# Substitutions in a minibinder against a bacterial PTS sugar transporter subunit IIB

Target sequence: MKILLICAVGMSTSLIVKKMQEIAPEGIQIKADASSNLNEIIDGYDVVLIGPQIRFRETQIREIAKDKNIAVGLIEPIWYGRLMVKEILEYALDLGKERG

Starting minibinder: SEKEVKKKIKKAIKLAKKAVKKILGKDYNLKYKAERYGDDINISITLEKPEGEEIPEEDLIELIKEFHDIFTNYGLIQEFYLN

Modelled complex:
């Protein structure tokens, strides 16, 4: 399963990705991107998580993902701001299961 | 209003500067940029550190959480950068 975090690539993002990867089951790949080229960056991912700083793009991201069998979810602000990486990972894994 | 938003930002930045001094033990230069996206006010905060200086990860974690608490109290969305 490949998980993409679309967010502002700052210190919070860097730590979240690092810590999620440390606790993730084998075979789970986690990456982050702040690119505005959404059509290209989400290709090949199973789950896309939207950071609070990018929530204004949620509708656009969901529209692009609609025909690509990509699960999309919005990260709870408290999870992001308090670095609650276990909660974020569990949310992503649940989204990936619902996809199919 | 625009004036109320600017007041909230100034208060939040003042508290962020105090948090930096408390957690890191000295003054650092903080720059910020504010952007509006509909009802959202996004604040990008950059802490400027001297070249070659290392900040412990545990201090960065504490600062990230403190910034979250400060800016959320004012209804602001923020991201923290180290430069």
């Amino acid at each position: 399963m490949k998980i993409l975090l679309i967010c502002a690539v700052g210190m919070s993002t860097s730590l979240i990705v690092k810590k999620m990867q440390e606790i993730a089951p084998e075979g789970i790949q986690i990456k982050a991107d702040a690119s505005s080229n959404l059509n290209e960056i989400i290709d090949g991912y199973d789950v896309v998580l939207i950071g609070p700083q990018i929530r204004f793009r949620e509708t656009q991201i969901r529209e692009i993902a609609k025909d690509k069998n990509i699960a999309v979810g919005l990260i709870e602000p408290i999870w992001y701001g308090r670095l609650m990486v276990k909660e974020i990972l569990e949310y992503a894994l649940d989204l990936g299961k619902e996809r199919g | 209003s625009e004036k109320e938003v600017k007041k909230k930002i100034k208060k939040a930045i003042k508290l962020a500067k105090k948090a930096v001094k408390k957690i890191l033990g000295k003054d650092y230069n903080l720059k910020y940029k504010a952007e509006r996206y509909g009802d959202d006010i996004n604040i990008s905060i950059t802490l400027e550190k001297p070249e070659g200086e290392e900040i412990p990860e545990e201090d960065l974690i504490e600062l990230i959480k403190e910034f979250h608490d400060i800016f959320t109290n004012y209804g602001l969305i923020q991201e923290f950068y180290l430069n």

All structures and binding effects described here are computed, and none is measured.

## The binder's first strand

The first design makes Y37H, replacing a tyrosine that rests against target Phe56. With this substitution, we see tighter predicted binding. Histidine keeps the contact, while binder Asn42 and Ile43 gain contacts with target Gln53, and binder Ile77 with target Pro52. These neighboring adjustments may explain the gain. The design becomes the template, the best so far, on which further substitutions are built.

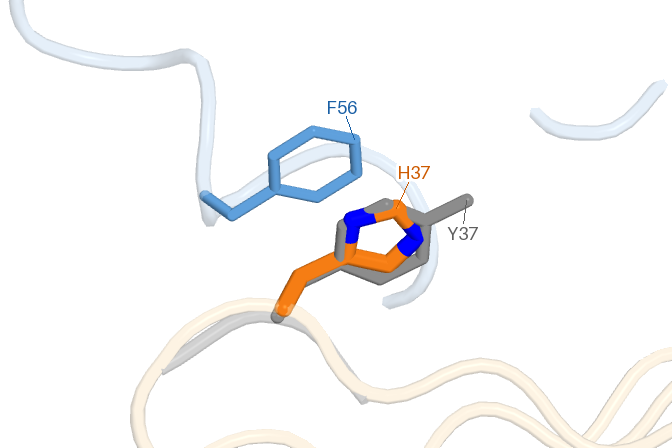
Y37H beside target Phe56, with the old side chain gray, the new one orange and target residues blue. Each close-up shows one of several predicted models, with close polar atoms joined by dashes; the discussion ignores those that don't recur across predictions.

## The third strand and second helix

E79G removes a glutamate that hydrogen-bonds to the target's Met11 and Ser12 backbone and to Tyr80. The takeaway is that predicted binding deteriorates. Glycine only grazes target Gln53, and the loss of those hydrogen bonds is the likely cost.

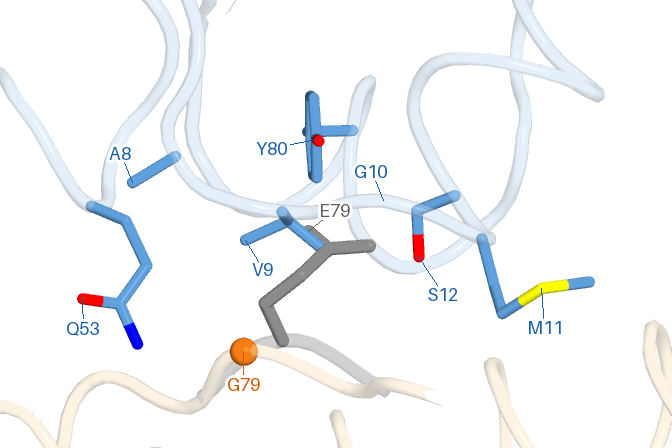
E79G with target Met11, Ser12, Gln53 and Tyr80.

I64F replaces a second-helix isoleucine lying against target Met11, Ser12 and Leu83. Set against the template, its modelled binding is far inferior. The ring leaves Met11 for target Tyr80 and Gly81, and binder Glu57 loses its salt bridge to target Lys19. The extra bulk probably shifts the helix.

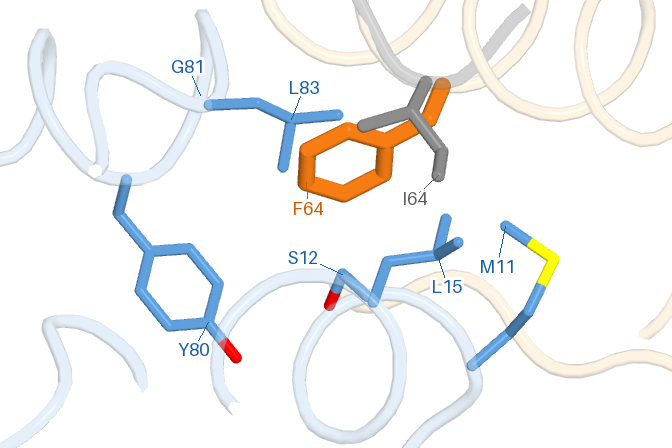
I64F with target Met11, Ser12, Tyr80, Gly81 and Leu83.

E79Y puts an aromatic ring in place of the glutamate bonded to the target's backbone and Tyr80. The outcome is a strong predicted destabilization of the complex. Tyrosine touches target Ala8 and Gln53 but makes none of the glutamate's hydrogen bonds, suggesting that bulk cannot replace them.

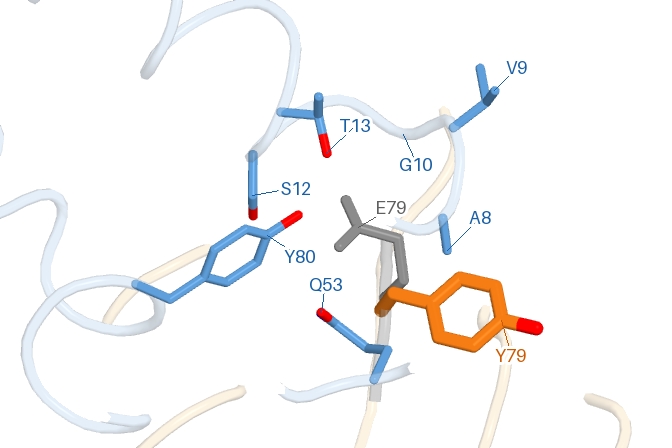
E79Y with target Ala8, Ser12, Gln53 and Tyr80.

I64V shortens the side chain that meets target Met11, Ser12 and Leu83. Predicted affinity stands level with the template's, so isoleucine stays. Valine keeps the same partners, and binder Leu60 and Ile61 pick up contacts. A compact aliphatic residue appears sufficient.

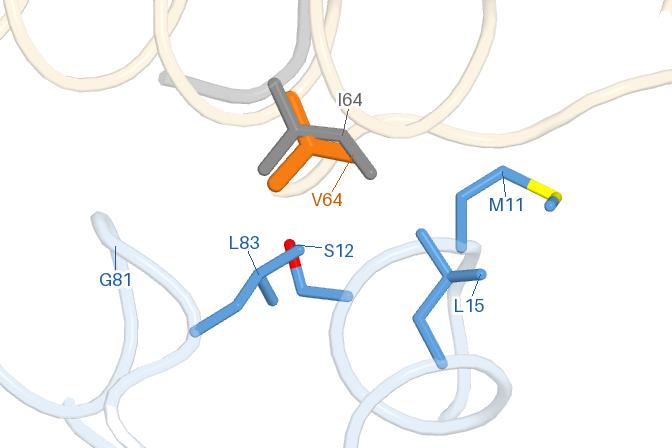
I64V with target Met11, Ser12 and Leu83.

K65L replaces a second-helix lysine lying along target Arg82. Introducing it gives looser predicted binding. Leucine leaves Arg82 and only brushes target Leu15 and Leu83, while binder Glu57 loses target Leu15 and Lys19. A long, flexible side chain may hold the helix in place better.

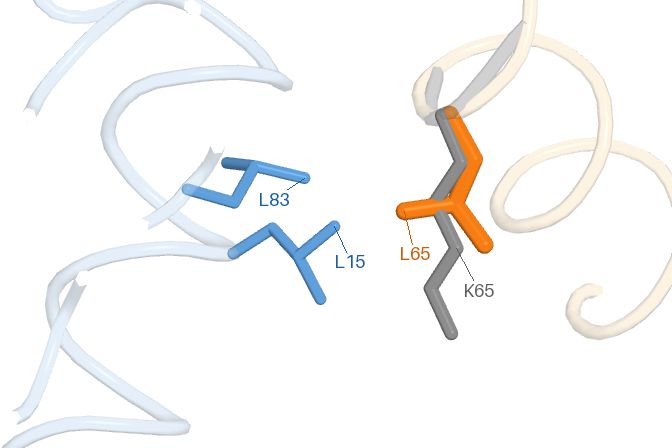
K65L with target Leu15 and Leu83, the old binder overlaid on the new pose.

Q78T changes a third-strand residue whose backbone hydrogen-bonds to target Gln53. Here, computed binding holds steady, and the substitution is not kept. The bond survives, as expected for one that does not use the side chain.

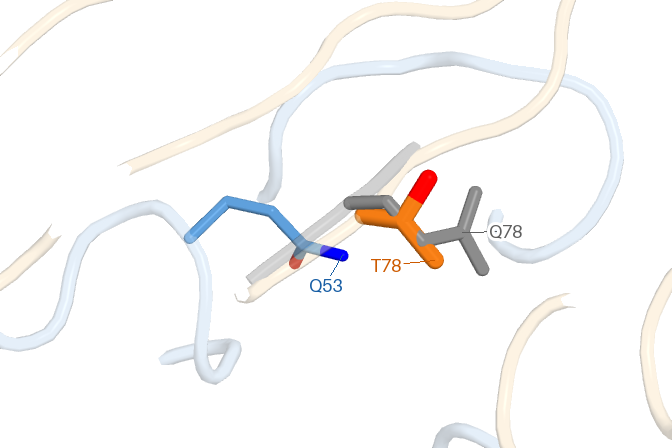
Q78T beside target Gln53.

E79K reverses the charge of the glutamate held by the target's Met11 and Ser12 backbone and Tyr80. Compared with the template, its predicted binding is far inferior. Lysine touches target Ala8 and Gln53 without making hydrogen bonds. Backbone NH groups at the start of a helix attract negative charge, which probably makes an amine a poor match.

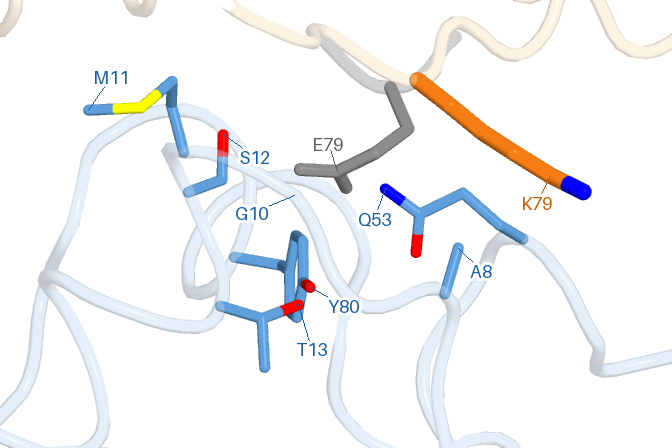
E79K with target Ala8, Met11, Ser12, Gln53 and Tyr80.

F80L replaces a third-strand phenylalanine that both leans on target Met11 and shares a backbone hydrogen bond with it. The substitution is predicted to stabilize the complex and joins Y37H in the template. Leucine keeps the bond but gives up the packing, and binder Glu79 gains a hydrogen bond to the backbone of target Gly10. The smaller side chain may let the strand settle more favorably.

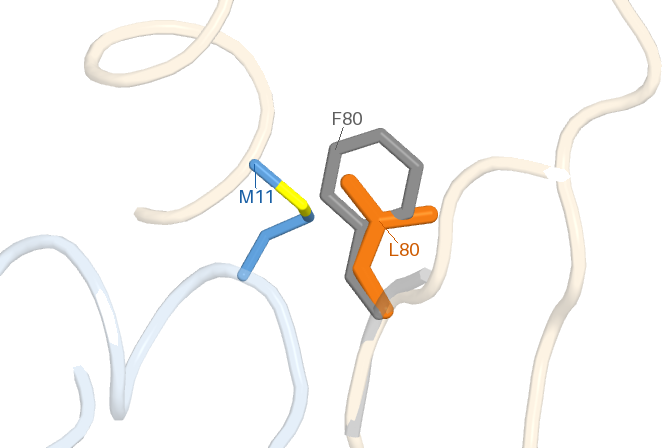
F80L beside target Met11.

## The target's lysine pair and Gln53

E57D shortens a second-helix glutamate that touches target Leu15 and forms salt bridges with target Lys18 and Lys19. Predicted affinity falls below the template's. Aspartate retains only Lys18, apparently lacking the reach for the rest.

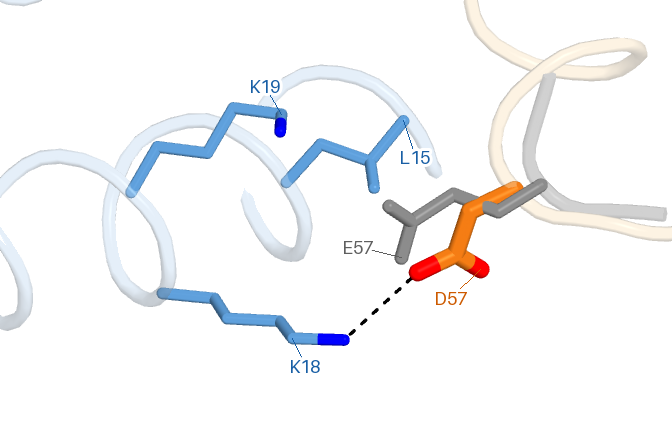
E57D with target Leu15, Lys18 and Lys19.

N42E replaces a second-strand asparagine that hydrogen-bonds to target Gln53, including its backbone. With this change, modelled binding loosens. Glutamate still touches Gln53 but loses the bonds, and binder Ile77 loses its own backbone bond to that residue. A carboxylate cannot donate a hydrogen bond as the amide can, which probably matters here.

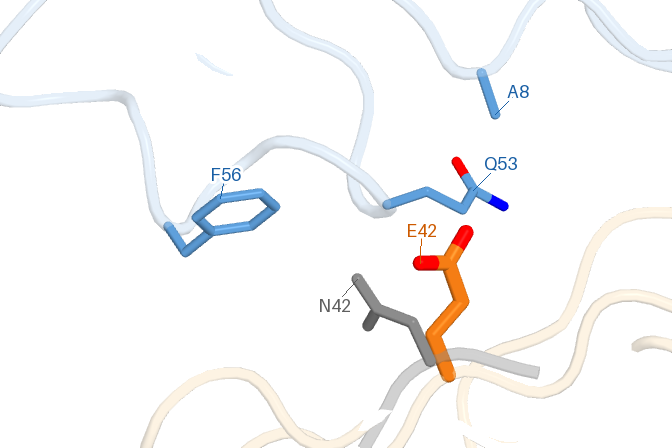
N42E with target Ala8, Gln53 and Phe56.

E57K places a positive charge where glutamate pairs with target Lys18 and Lys19. The takeaway is a deterioration in predicted binding. The salt bridges disappear and the new lysine sits near Lys18, where repulsion is likely. Together with E57D, this suggests that both charge and length count.

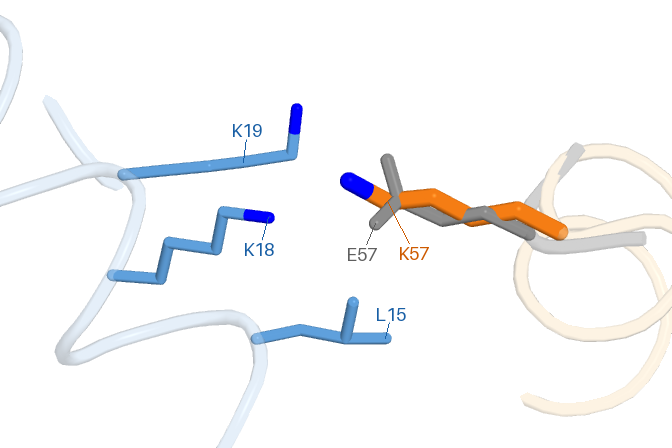
E57K with target Leu15, Lys18 and Lys19.

## Along the third strand

L82I alters the branching of a leucine in contact with target Met11. Its computed binding is indistinguishable from the template's, so leucine remains. Isoleucine keeps the contact, and either hydrophobic shape seems to serve.

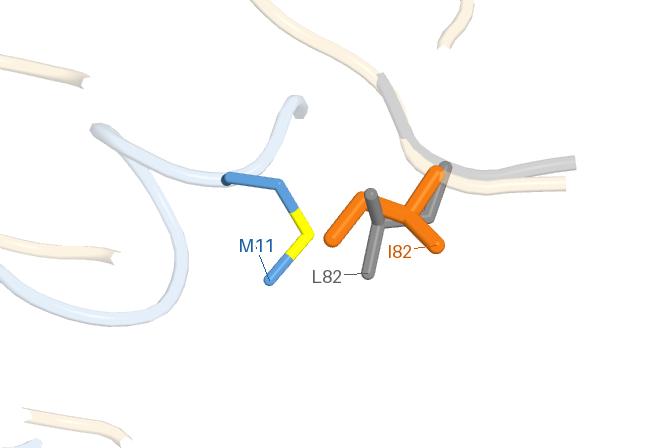
L82I beside target Met11.

I77V trims an isoleucine that sits against target Pro52 and Gln53, with a backbone hydrogen bond to the latter. The predicted outcome is an essentially unchanged complex, and the template stands. Valine keeps the packing but loses the bond, while binder Glu79 gains one to the backbone of target Thr13. These changes may offset each other.

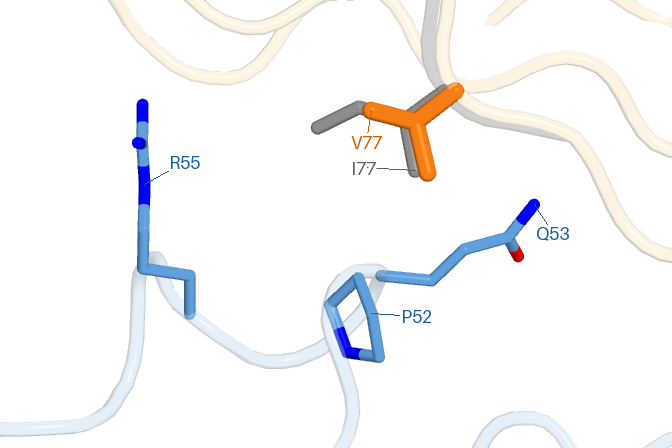
I77V with target Pro52, Gln53 and Arg55.

I77L instead moves the branch point of that isoleucine beside target Pro52 and Gln53. Predicted affinity rises above the template's, and the substitution is carried forward. Leucine keeps the packing without the backbone bond, and binder Glu79 now packs against target Ser12 and bonds to the Thr13 backbone. Valine also allows the Thr13 bond, so the contacts only partly explain the gain.

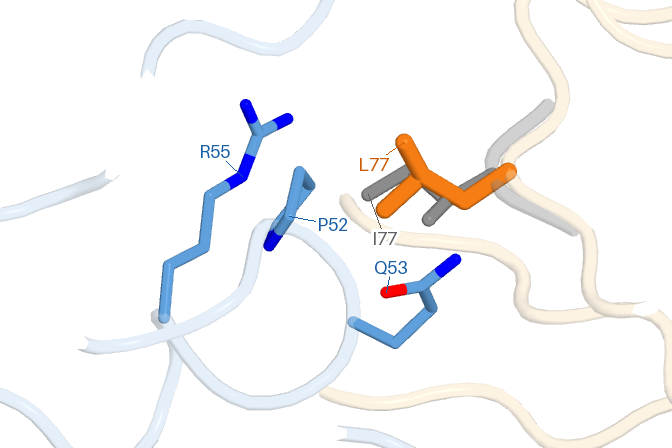
I77L with target Pro52, Gln53 and Arg55.

E79D shortens the glutamate, which now hydrogen-bonds to the target backbone from Gly10 through Thr13 and to Tyr80. With aspartate introduced, predicted binding is looser. It keeps the Tyr80 bond and touches target Gln53, but loses every backbone bond. Negative charge alone appears insufficient without the length to deliver it.

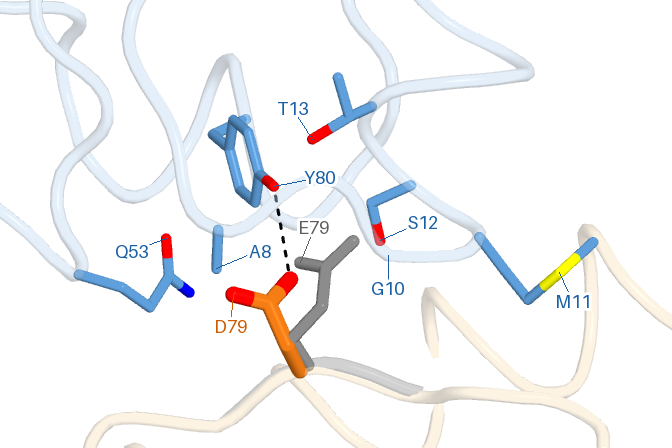
E79D with target Gly10 through Thr13, Gln53 and Tyr80.

L82P puts proline in place of the leucine resting on target Met11. The result is that modelled binding deteriorates. Proline still touches Met11, but binder Ile64 no longer does, and binder Glu79 loses its bonds to the target's Gly10 and Thr13 backbone. Proline's restricted backbone may distort the end of the strand.

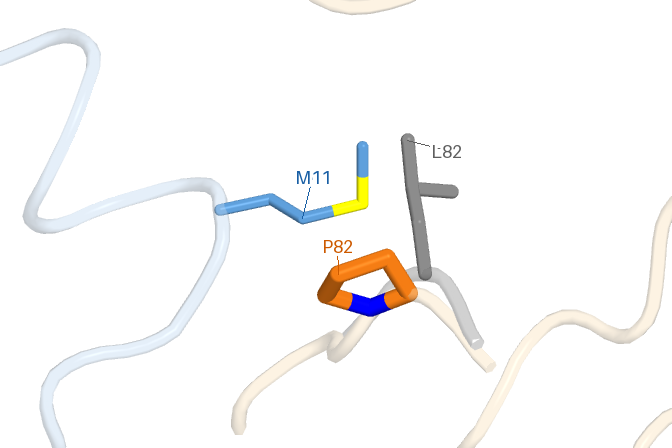
L82P beside target Met11.

## The second helix at target Arg82

K65R exchanges the lysine alongside target Arg82 for another long, basic residue. Set against the template, its predicted binding is about equal, and lysine is retained. Arginine preserves the packing and adds a hydrogen bond to the Arg82 backbone, without evident benefit. Unlike leucine, both residues stay against Arg82, which may be what matters.

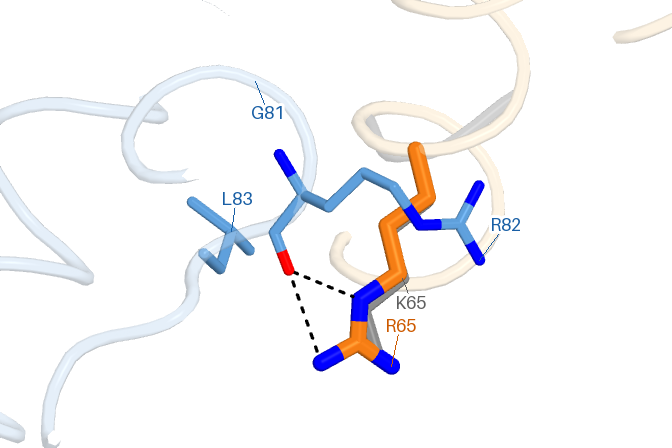
K65R with target Gly81, Arg82 and Leu83.

D69S removes an aspartate that forms a salt bridge with target Arg82. The substitution is predicted to destabilize the complex severely. Serine scarcely reaches Arg82, and binder His68 also loses contact with it. The charge pair probably holds the arginine against the binder's helix.

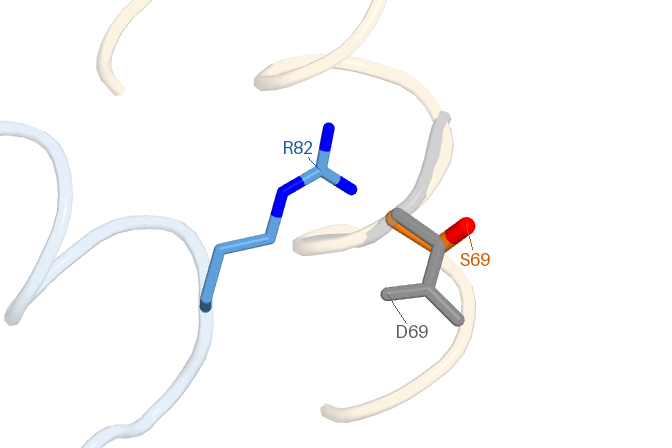
D69S beside target Arg82, the old binder overlaid on the new pose.

## What the target wants from a binder

The best design combines Y37H, F80L and I77L. Its predicted binding is far better than that of the starting design, and its interface is modelled with confidence.

Final minibinder: SEKEVKKKIKKAIKLAKKAVKKILGKDYNLKYKAERHGDDINISITLEKPEGEEIPEEDLIELIKEFHDIFTNYGLLQELYLN

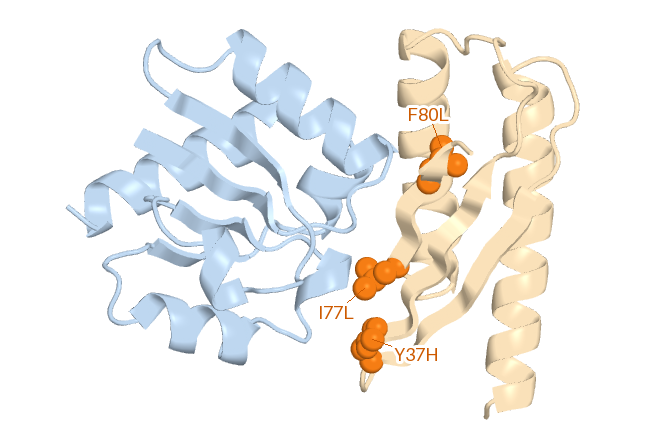
The final complex, with the target pale blue, the binder pale orange and side chains that differ from the start as orange spheres.

The predictions favor well-placed acidic side chains. Binder position 79 needs glutamate to reach the target backbone from Gly10 through Thr13. Position 69 favors aspartate against target Arg82, and position 57 favors glutamate spanning target Lys18 and Lys19. Asparagine at binder position 42 supplies hydrogen bonding to target Gln53.

Around these polar anchors, the models prefer moderately sized side chains: histidine at binder position 37 against target Phe56, leucine at 77 against target Pro52 and Gln53, and leucine at 80, whose backbone bonds to target Met11. The binder also packs against Met11 through isoleucine or valine at 64 and leucine or isoleucine at 82. Position 65 accepts lysine or arginine, and position 78 accepts glutamine or threonine.

The predictions argue against shortening or reversing the charge of the binder's glutamates at 57 and 79, and against removing the acid at 69 or 79. They also disfavor a bulky ring at 64 or 79, glutamate at 42, leucine at 65 and proline at 82.